# Fitting a helical minibinder to a Clostridium glyoxalase

The site on this glyoxalase, from an unclassified Clostridium, poses a problem of mixed chemistry. Its strands and a helix present hydrophobic side chains, but among them lie asparagines and charged residues. A binder has to cover the nonpolar surface without leaving polar groups cut off from both water and hydrogen-bond partners.

Target sequence: MKLRNVLIVVKDIEQSKKYYHDLFGLEMLLDNGENMILSEGLVLQEEECWKDFLQGDVLPRNNHSELYFEEAEIERFVDKLERLYPETEYVNPLTTHSWGQKVIRFYDLDGNLIEVGTPA

Starting binder, 76 residues: GVSLREKMDLVHLGATAAVDLYYSIQAAEGVDPGEARELRRMFARLEDLMRRIYQENDPSAIPEFLDLVAEVARRQ

In silico complex, binder last:
């Protein structure tokens, strides 16, 4: 069994495309209009289409999942995050664990939870 | 036409094939130009089929899309 791709729900696909490219270098592979497929298998799904398909609501900041990205140069990443997206809502500021790993946790533009951590 | 359910049923197959082709092209580039060209043709065909399914609501694209996805999977 393999985890092949992850779908996240977003209000504005073009803004989220830019956000994930700016922060994580993800490239657009396919633009289906109603969704967009990025490198690493991240799928951006337009919110209104998703609500219609599920016949249900989308709950931002629900904390039911977390995207994890690995970054060796995490201080440079945090500087970029604050420069490009100064209104970012942090869950945890940049923190050093007792074993030396550095991590930061925040929400994306749509309330999807992200953590960035240094390699083990 | 193509229903919303059909589009959602196909999105992860499309994503998987696109990601696999993307990295296979990078791996072949500068190493095996003939393979890289073939893989780029497959990627272009995937793009066209997904456009026909999603934007043109053309259900006749679905069998060809499924065949292409299976071929990409076999190359892995």
């Amino acid at each position: 069994m393999k985890l092949r791709n992850v779908l996240i729900v977003v209000k504005d696909i073009e803004q989220s495309k830019k956000y994930y490219h700016d922060l994580f270098g993800l490239e657009m592979l396919l633009d289906n209009g109603e969704n967009m497929i990025l490198s690493e298998g991240l799928v951006l799904q337009e919110e209104e289409c998703w609500k219609d398909f599920l016949q249900g609501d989308v709950l931002p900041r629900n904390n039911h999942s977390e995207l994890y990205f690995e970054e060796a140069e995490i201080e440079r990443f945090v500087d970029k995050l604050e420069r490009l997206y100064p209104e970012t809502e942090y869950v945890n500021p940049l923190t050093t664990h007792s074993w030396g790993q550095k991590v930061i946790r925040f929400y994306d533009l749509d309330g999807n939870l992200i953590e960035v951590g240094t390699p083990a | 036409g193509v229903s919303l359910r059909e589009k959602m049923d196909l999105v992860h197959l499309g994503a998987t094939a696109a990601v696999d082709l993307y990295y296979s092209i990078q791996a072949a580039e500068g190493v095996d130009p003939g393979e890289a060209r073939e893989l780029r043709r497959m990627f272009a065909r995937l793009e066209d089929l997904m456009r026909r399914i999603y934007q043109e609501n053309d259900p006749s694209a679905i069998p060809e899309f499924l065949d292409l996805v299976a071929e990409v999977a076999r190359r892995q």

All structures and binding effects here, however plausible, are computed predictions and not measurements. Mutations are always in the binder, and each variant is compared with its parent, the best design at that point.

## 1. His12 to Leu

In terms of binding, His12 to Leu presumably makes the binder inferior to the parent. On helix 1, histidine hydrogen-bonds to target Asn5 and rests against it and target Leu7. Leucine keeps only the Asn5 packing, and binder Tyr54 loses its hydrogen bond to target Asn35. A purely nonpolar side chain seems ill suited here, and His12 stays.

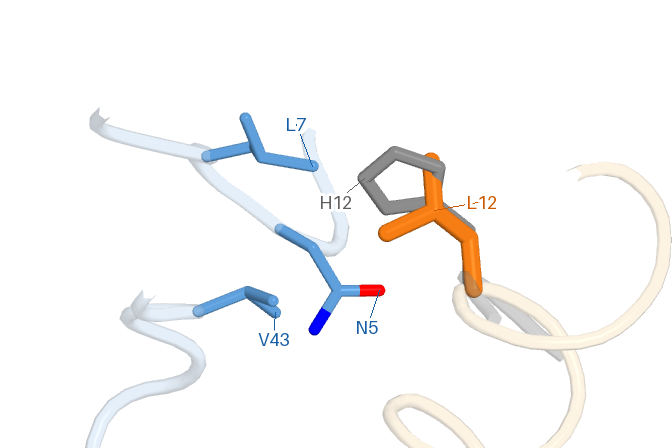
His12 to Leu beside target Asn5, Leu7 and Val43, with the old side chain gray, the new one orange and target residues blue. The close-ups each come from a single predicted structure, whose polar contacts are dashed; a bond that most other predictions lack is treated as absent in the text.

## 2. Gly14 to Ala

Once Gly14 becomes Ala, the binder is predicted to bind more tightly. Both residues only graze target Leu30 and Ile37, though binder Gln55 gains a hydrogen bond to the backbone of target Asn32. Alanine may help by steadying helix 1. The mutation is carried forward.

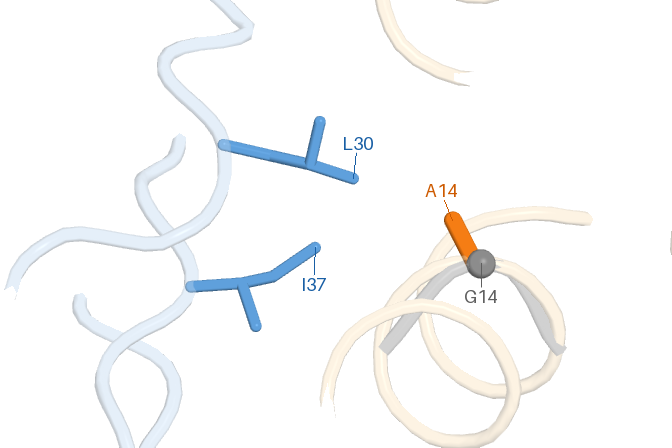
Gly14 to Ala near target Leu30 and Ile37.

## 3. Arg5 to Met, His12 to Tyr, Met50 to Asn

For the variant with Arg5 to Met, His12 to Tyr and Met50 to Asn, predicted affinity falls. Met5 still meets target Phe53, and Asn50 on helix 2 trades packing for a hydrogen bond with target Asn32. Tyr12 loses the hydrogen bonding to target Asn5, a plausible cause that is not isolated here. The parent stands.

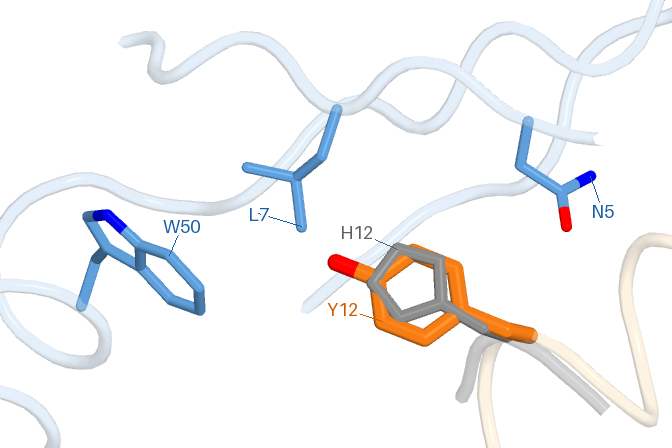
His12 to Tyr with target Asn5, Leu7 and Trp50.

## 4. Tyr22 to His

Tyr22 to His is expected to leave the binder about as able to bind. The smaller ring, late in helix 1, keeps target Leu29 and gives up target Glu27, suggesting that the latter contact is dispensable. The parent is unchanged.

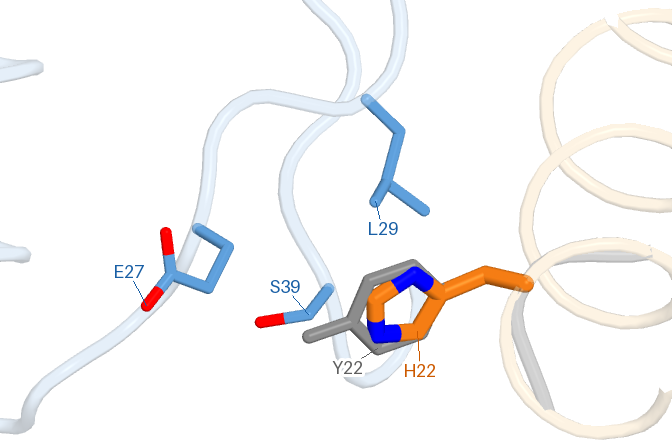
Tyr22 to His beside target Glu27, Leu29 and Ser39.

## 5. Val11 to Leu, Gln26 to Arg, Arg41 to Ala

In predicted binding, Val11 to Leu, Gln26 to Arg and Arg41 to Ala put the binder on par with the parent. From helix 1, leucine settles against target Asn35, Ile37 and Val43, which valine hardly reaches, but binder His12 loses its backbone hydrogen bond to target Asn5. Positions 26 and 41 make no lasting contact. The variant is set aside.

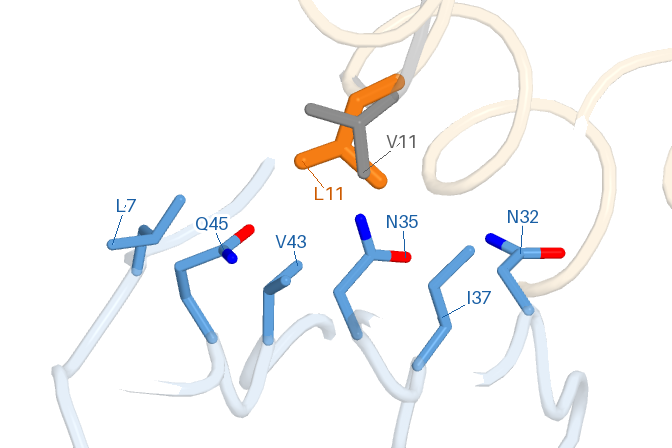
Val11 to Leu among target residues including Asn35, Ile37 and Val43.

## 6. Tyr22 to Trp

With Tyr22 to Trp, the binder is modelled to bind much as before. The larger ring retains target Glu27 and Leu29 and adds target Ser39, without evident benefit. It is not kept.

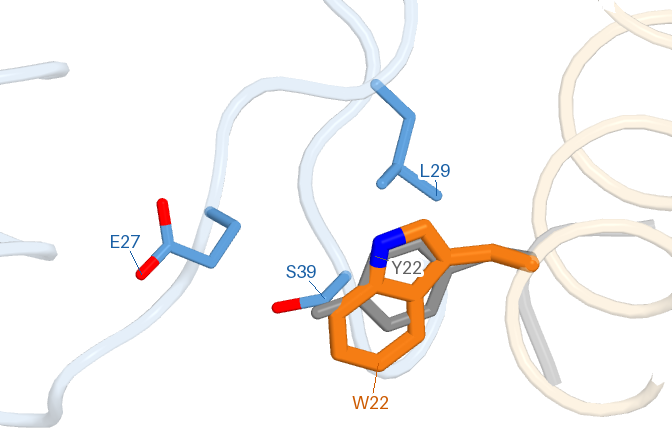
Tyr22 to Trp with target Glu27, Leu29 and Ser39.

## 7. Ala15 to Leu, Asp20 to Trp, Phe43 to Trp

For Ala15 to Leu, Asp20 to Trp and Phe43 to Trp together, computed affinity falls sharply. In the parent, Ala15 sits against target Asn5 and Ile37, Asp20 forms a salt bridge with target Arg4, and Phe43 covers target Leu29 and Leu30. The variant cannot be placed reliably and is dropped. All three side chains grow, so crowding is possible, but none can be singled out.

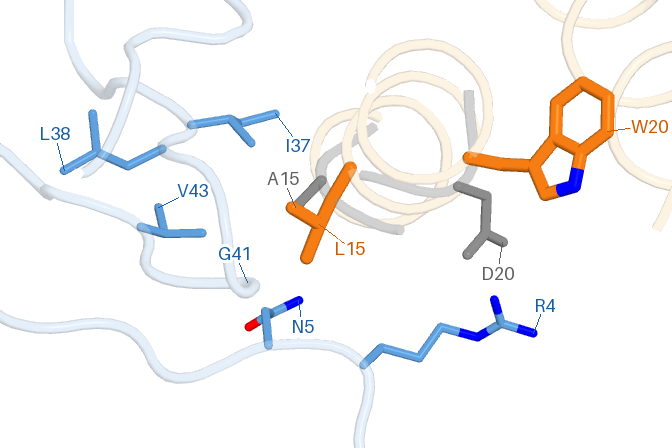
Ala15 to Leu and Asp20 to Trp near target Arg4, Asn5 and Ile37.

## 8. Val11 to Leu, Val19 to Asn, Glu47 to Arg

Val11 to Leu, Val19 to Asn and Glu47 to Arg are predicted to leave the binder better able to bind. On helix 1, Asn19 keeps valine's contact with target Leu29, adds target Ser39, and hydrogen-bonds to the target backbone at Leu38, Glu40 and Gly41. Leu11 packs as in variant 5, and position 47 still touches target Leu30. Some contacts lapse, including a hydrogen bond from binder His12 to target Asn5. The new amide is an attractive explanation, but it is not tested alone. All three mutations are carried forward.

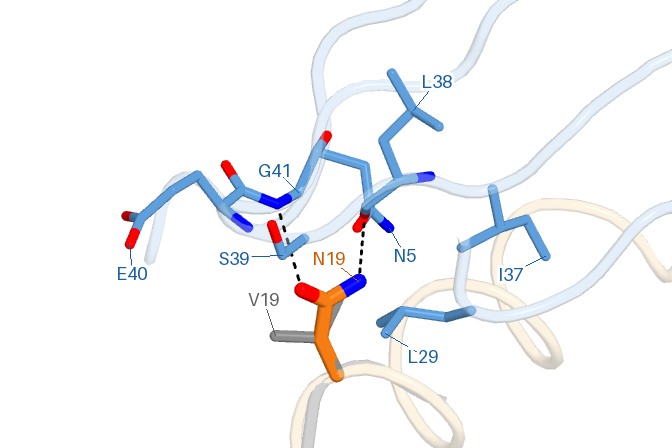
Val19 to Asn beside target Leu29, Leu38, Ser39, Glu40 and Gly41.

## 9. Tyr22 to His

In modelled binding, Tyr22 to His makes the binder superior to this parent. Histidine keeps target Leu29 and releases target Glu27 and Ser39. Binder Arg5 gains packing with target Phe53, and binder Gln55 bonds to the backbone of target Asn32. This mutation is neutral in variant 4, so context seems to matter; perhaps a smaller ring suits the nearby Asn19. His22 joins the parent.

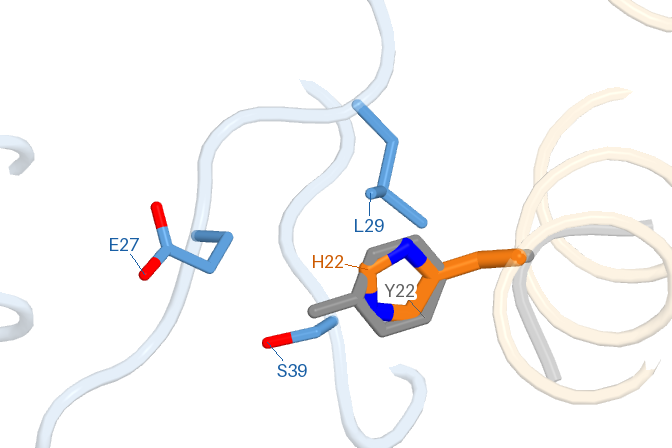
Tyr22 to His near target Glu27, Leu29 and Ser39.

## 10. His12 to Tyr

Once His12 becomes Tyr, the binder is predicted to bind more loosely. Tyrosine lies against target Asn5 and Leu7, but the backbone hydrogen bond to Asn5 disappears, as it does with leucine. Elsewhere, binder Lys7 gains a salt bridge with target Glu34, while binder Arg5 leaves target Phe53. Histidine's shape may be what permits the hydrogen bond, and it stays.

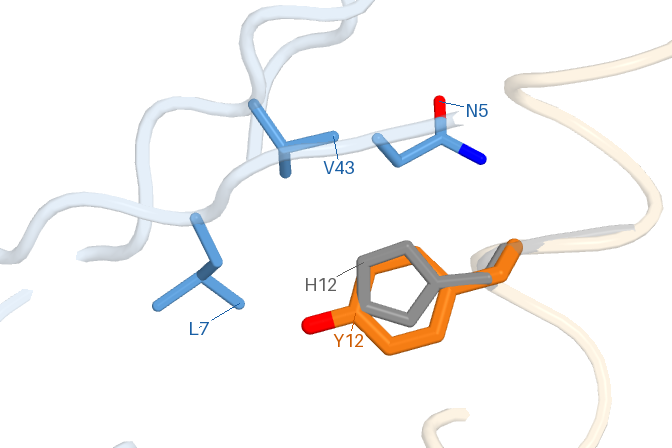
His12 to Tyr beside target Asn5, Leu7 and Val43.

## 11. Tyr23 to Arg

For Tyr23 to Arg, expected affinity stays about level. This helix 1 position loses its hydrogen bonds to target Glu40 and brings a positive charge near target Arg4. Both changes look unfavorable, so the contacts do not explain the result. Tyr23 remains.

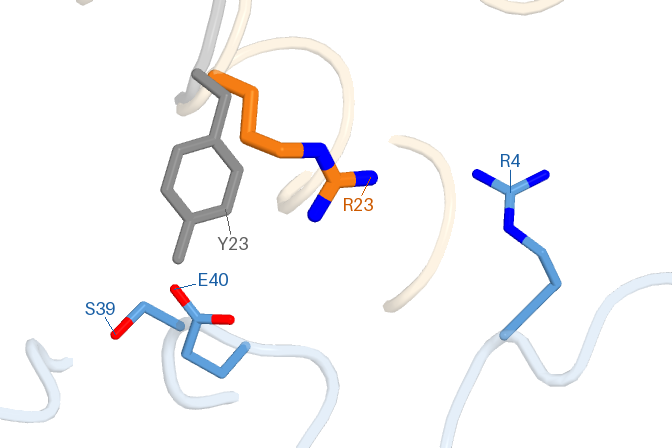
Tyr23 to Arg with target Arg4, Ser39 and Glu40.

## 12. Asn19 to Val, His22 to Tyr, Met50 to Gln

Asn19 to Val, His22 to Tyr and Met50 to Gln are predicted to leave the binder far less able to bind. Valine forfeits the hydrogen bonds to the target backbone, tyrosine returns to target Glu27 and Ser39, and position 50 still only brushes target Leu30 and Asn32. Binder Phe43, Tyr54 and Gln55 also lose contacts. The drop fits a role for Asn19 with His22, although the three effects cannot be separated. The parent stands.

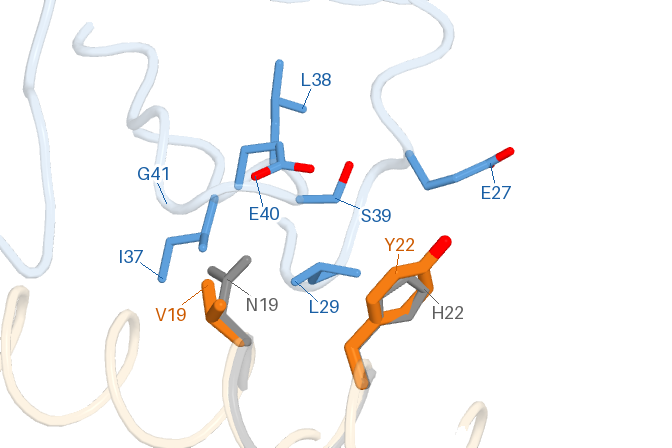
Asn19 to Val and His22 to Tyr near target Glu27, Leu29 and Leu38 through Gly41.

## 13. Ala15 to Gln

In computed binding, Ala15 to Gln makes the binder far inferior to the parent. Glutamine keeps target Ile37, adds target Asn5 and hydrogen-bonds to the backbone of target Arg4. However, binder Leu11 loses target Val43, and binder His12 loses its hold on target Asn5 and Leu7. The longer side chain probably props helix 1 away from the surface. Ala15 stays.

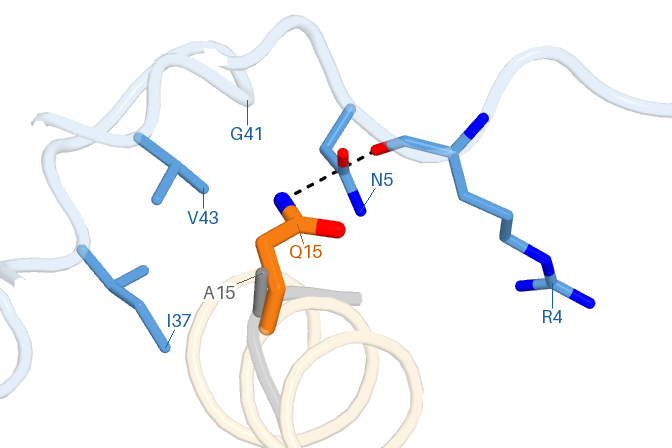
Ala15 to Gln among target Arg4, Asn5, Ile37, Gly41 and Val43.

## 14. Gln26 to Arg, Gly34 to Ala, Pro59 to Ala

With Gln26 to Arg, Gly34 to Ala and Pro59 to Ala, the binder is expected to bind much as before. These positions, on helices 1, 2 and 3 respectively, have no persistent target contact in either form. None of the mutations is kept.

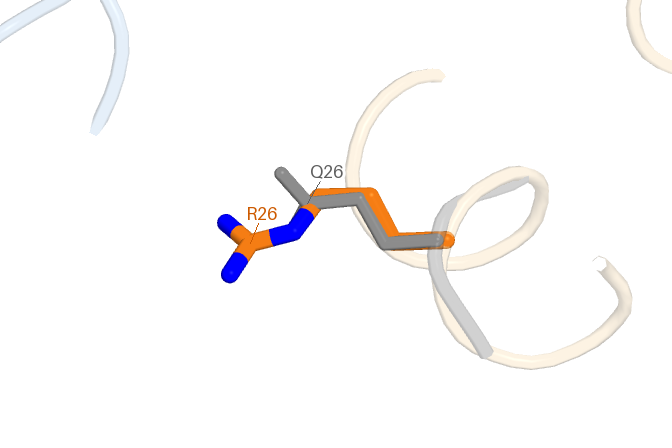
Gln26 to Arg, with no target residue near enough to draw.

## 15. Gly34 to Ala

For Gly34 to Ala alone, predicted affinity stays roughly level. Unlike position 14, this helix 2 site lies off the interface, which may be why the same substitution brings no gain. The parent is retained.

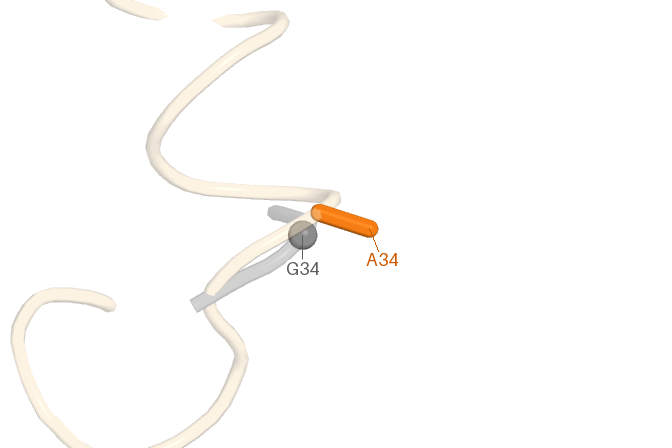
Gly34 to Ala, with no target residue in drawing range.

## 16. Val31 to Thr

Val31 to Thr is modelled to leave the binder about as able to bind. Neither side chain engages the target steadily from this loop, and Val31 stays.

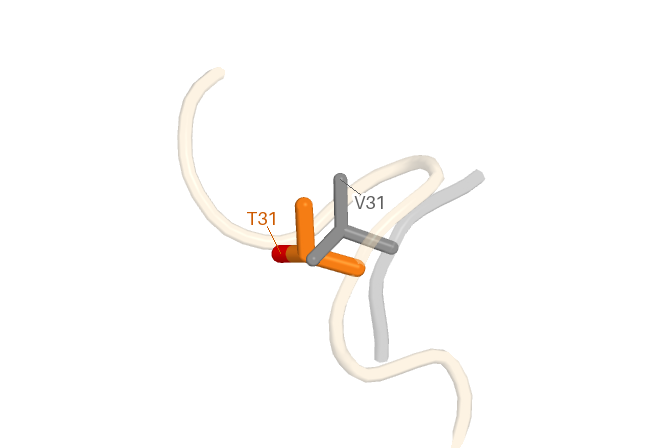
Val31 to Thr, with no target residue close enough to show.

## 17. Arg5 to Gln, Ala15 to Arg, Ala18 to Ser

In predicted binding, Arg5 to Gln, Ala15 to Arg and Ala18 to Ser make the binder far inferior to the parent. There, Arg5 meets target Phe53, Ala15 target Ile37, and Ala18 target Leu29 and Leu30. The variant has no trustworthy bound arrangement and is dropped. Bulk at position 15 is a likely cause, given variant 13, though the other mutations may contribute.

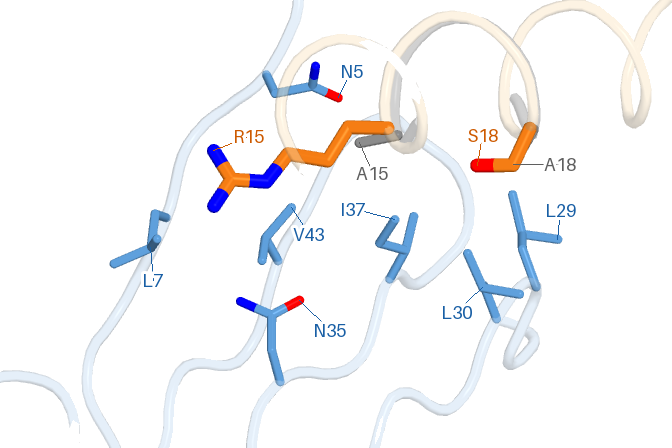
Ala15 to Arg and Ala18 to Ser near target Asn5, Leu29, Leu30 and Ile37.

## The resulting design and what the target wants

Variant 9 is the best overall and is predicted to bind far better than the start. It carries Val11 to Leu, Gly14 to Ala, Val19 to Asn, Tyr22 to His and Glu47 to Arg.

Final sequence: GVSLREKMDLLHLAATAANDLHYSIQAAEGVDPGEARELRRMFARLRDLMRRIYQENDPSAIPEFLDLVAEVARRQ

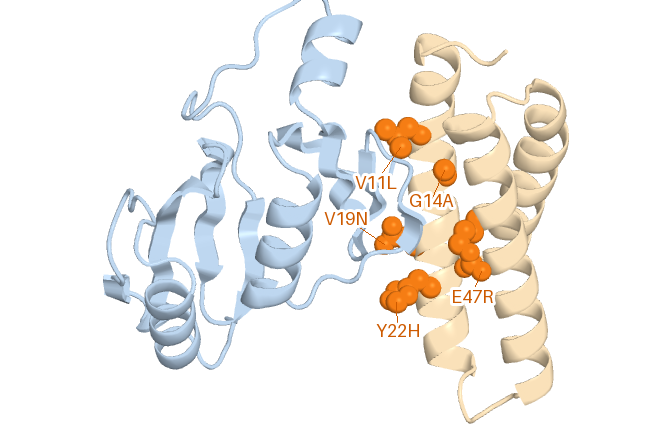
The final complex, with the target pale blue, the binder pale orange and side chains that differ from the start as orange spheres.

The predictions favor an interface carried by helix 1. Binder Leu4, Arg5 and Met8 gather on target Phe53, Leu11 covers target Ile37 and Val43, and Ala18 meets target Leu29 and Leu30. From helix 2, Phe43, Leu46 and Arg47 add packing around target Leu30, while Tyr54 and Gln55 hydrogen-bond to target Asn35 and Asn32, respectively.

Along helix 1, the predictions favor alanine at 14 and 15, with compact polar residues nearby: histidine at 12 facing target Asn5, probably asparagine at 19 facing the target backbone, and, in that setting, histidine at 22 against target Leu29.

They argue against leucine or tyrosine at 12 and, most strongly, against enlarging position 15, where even a new hydrogen bond appears not to repay the disturbance to its neighbors. The mutations tried away from the interface offer no predicted gain.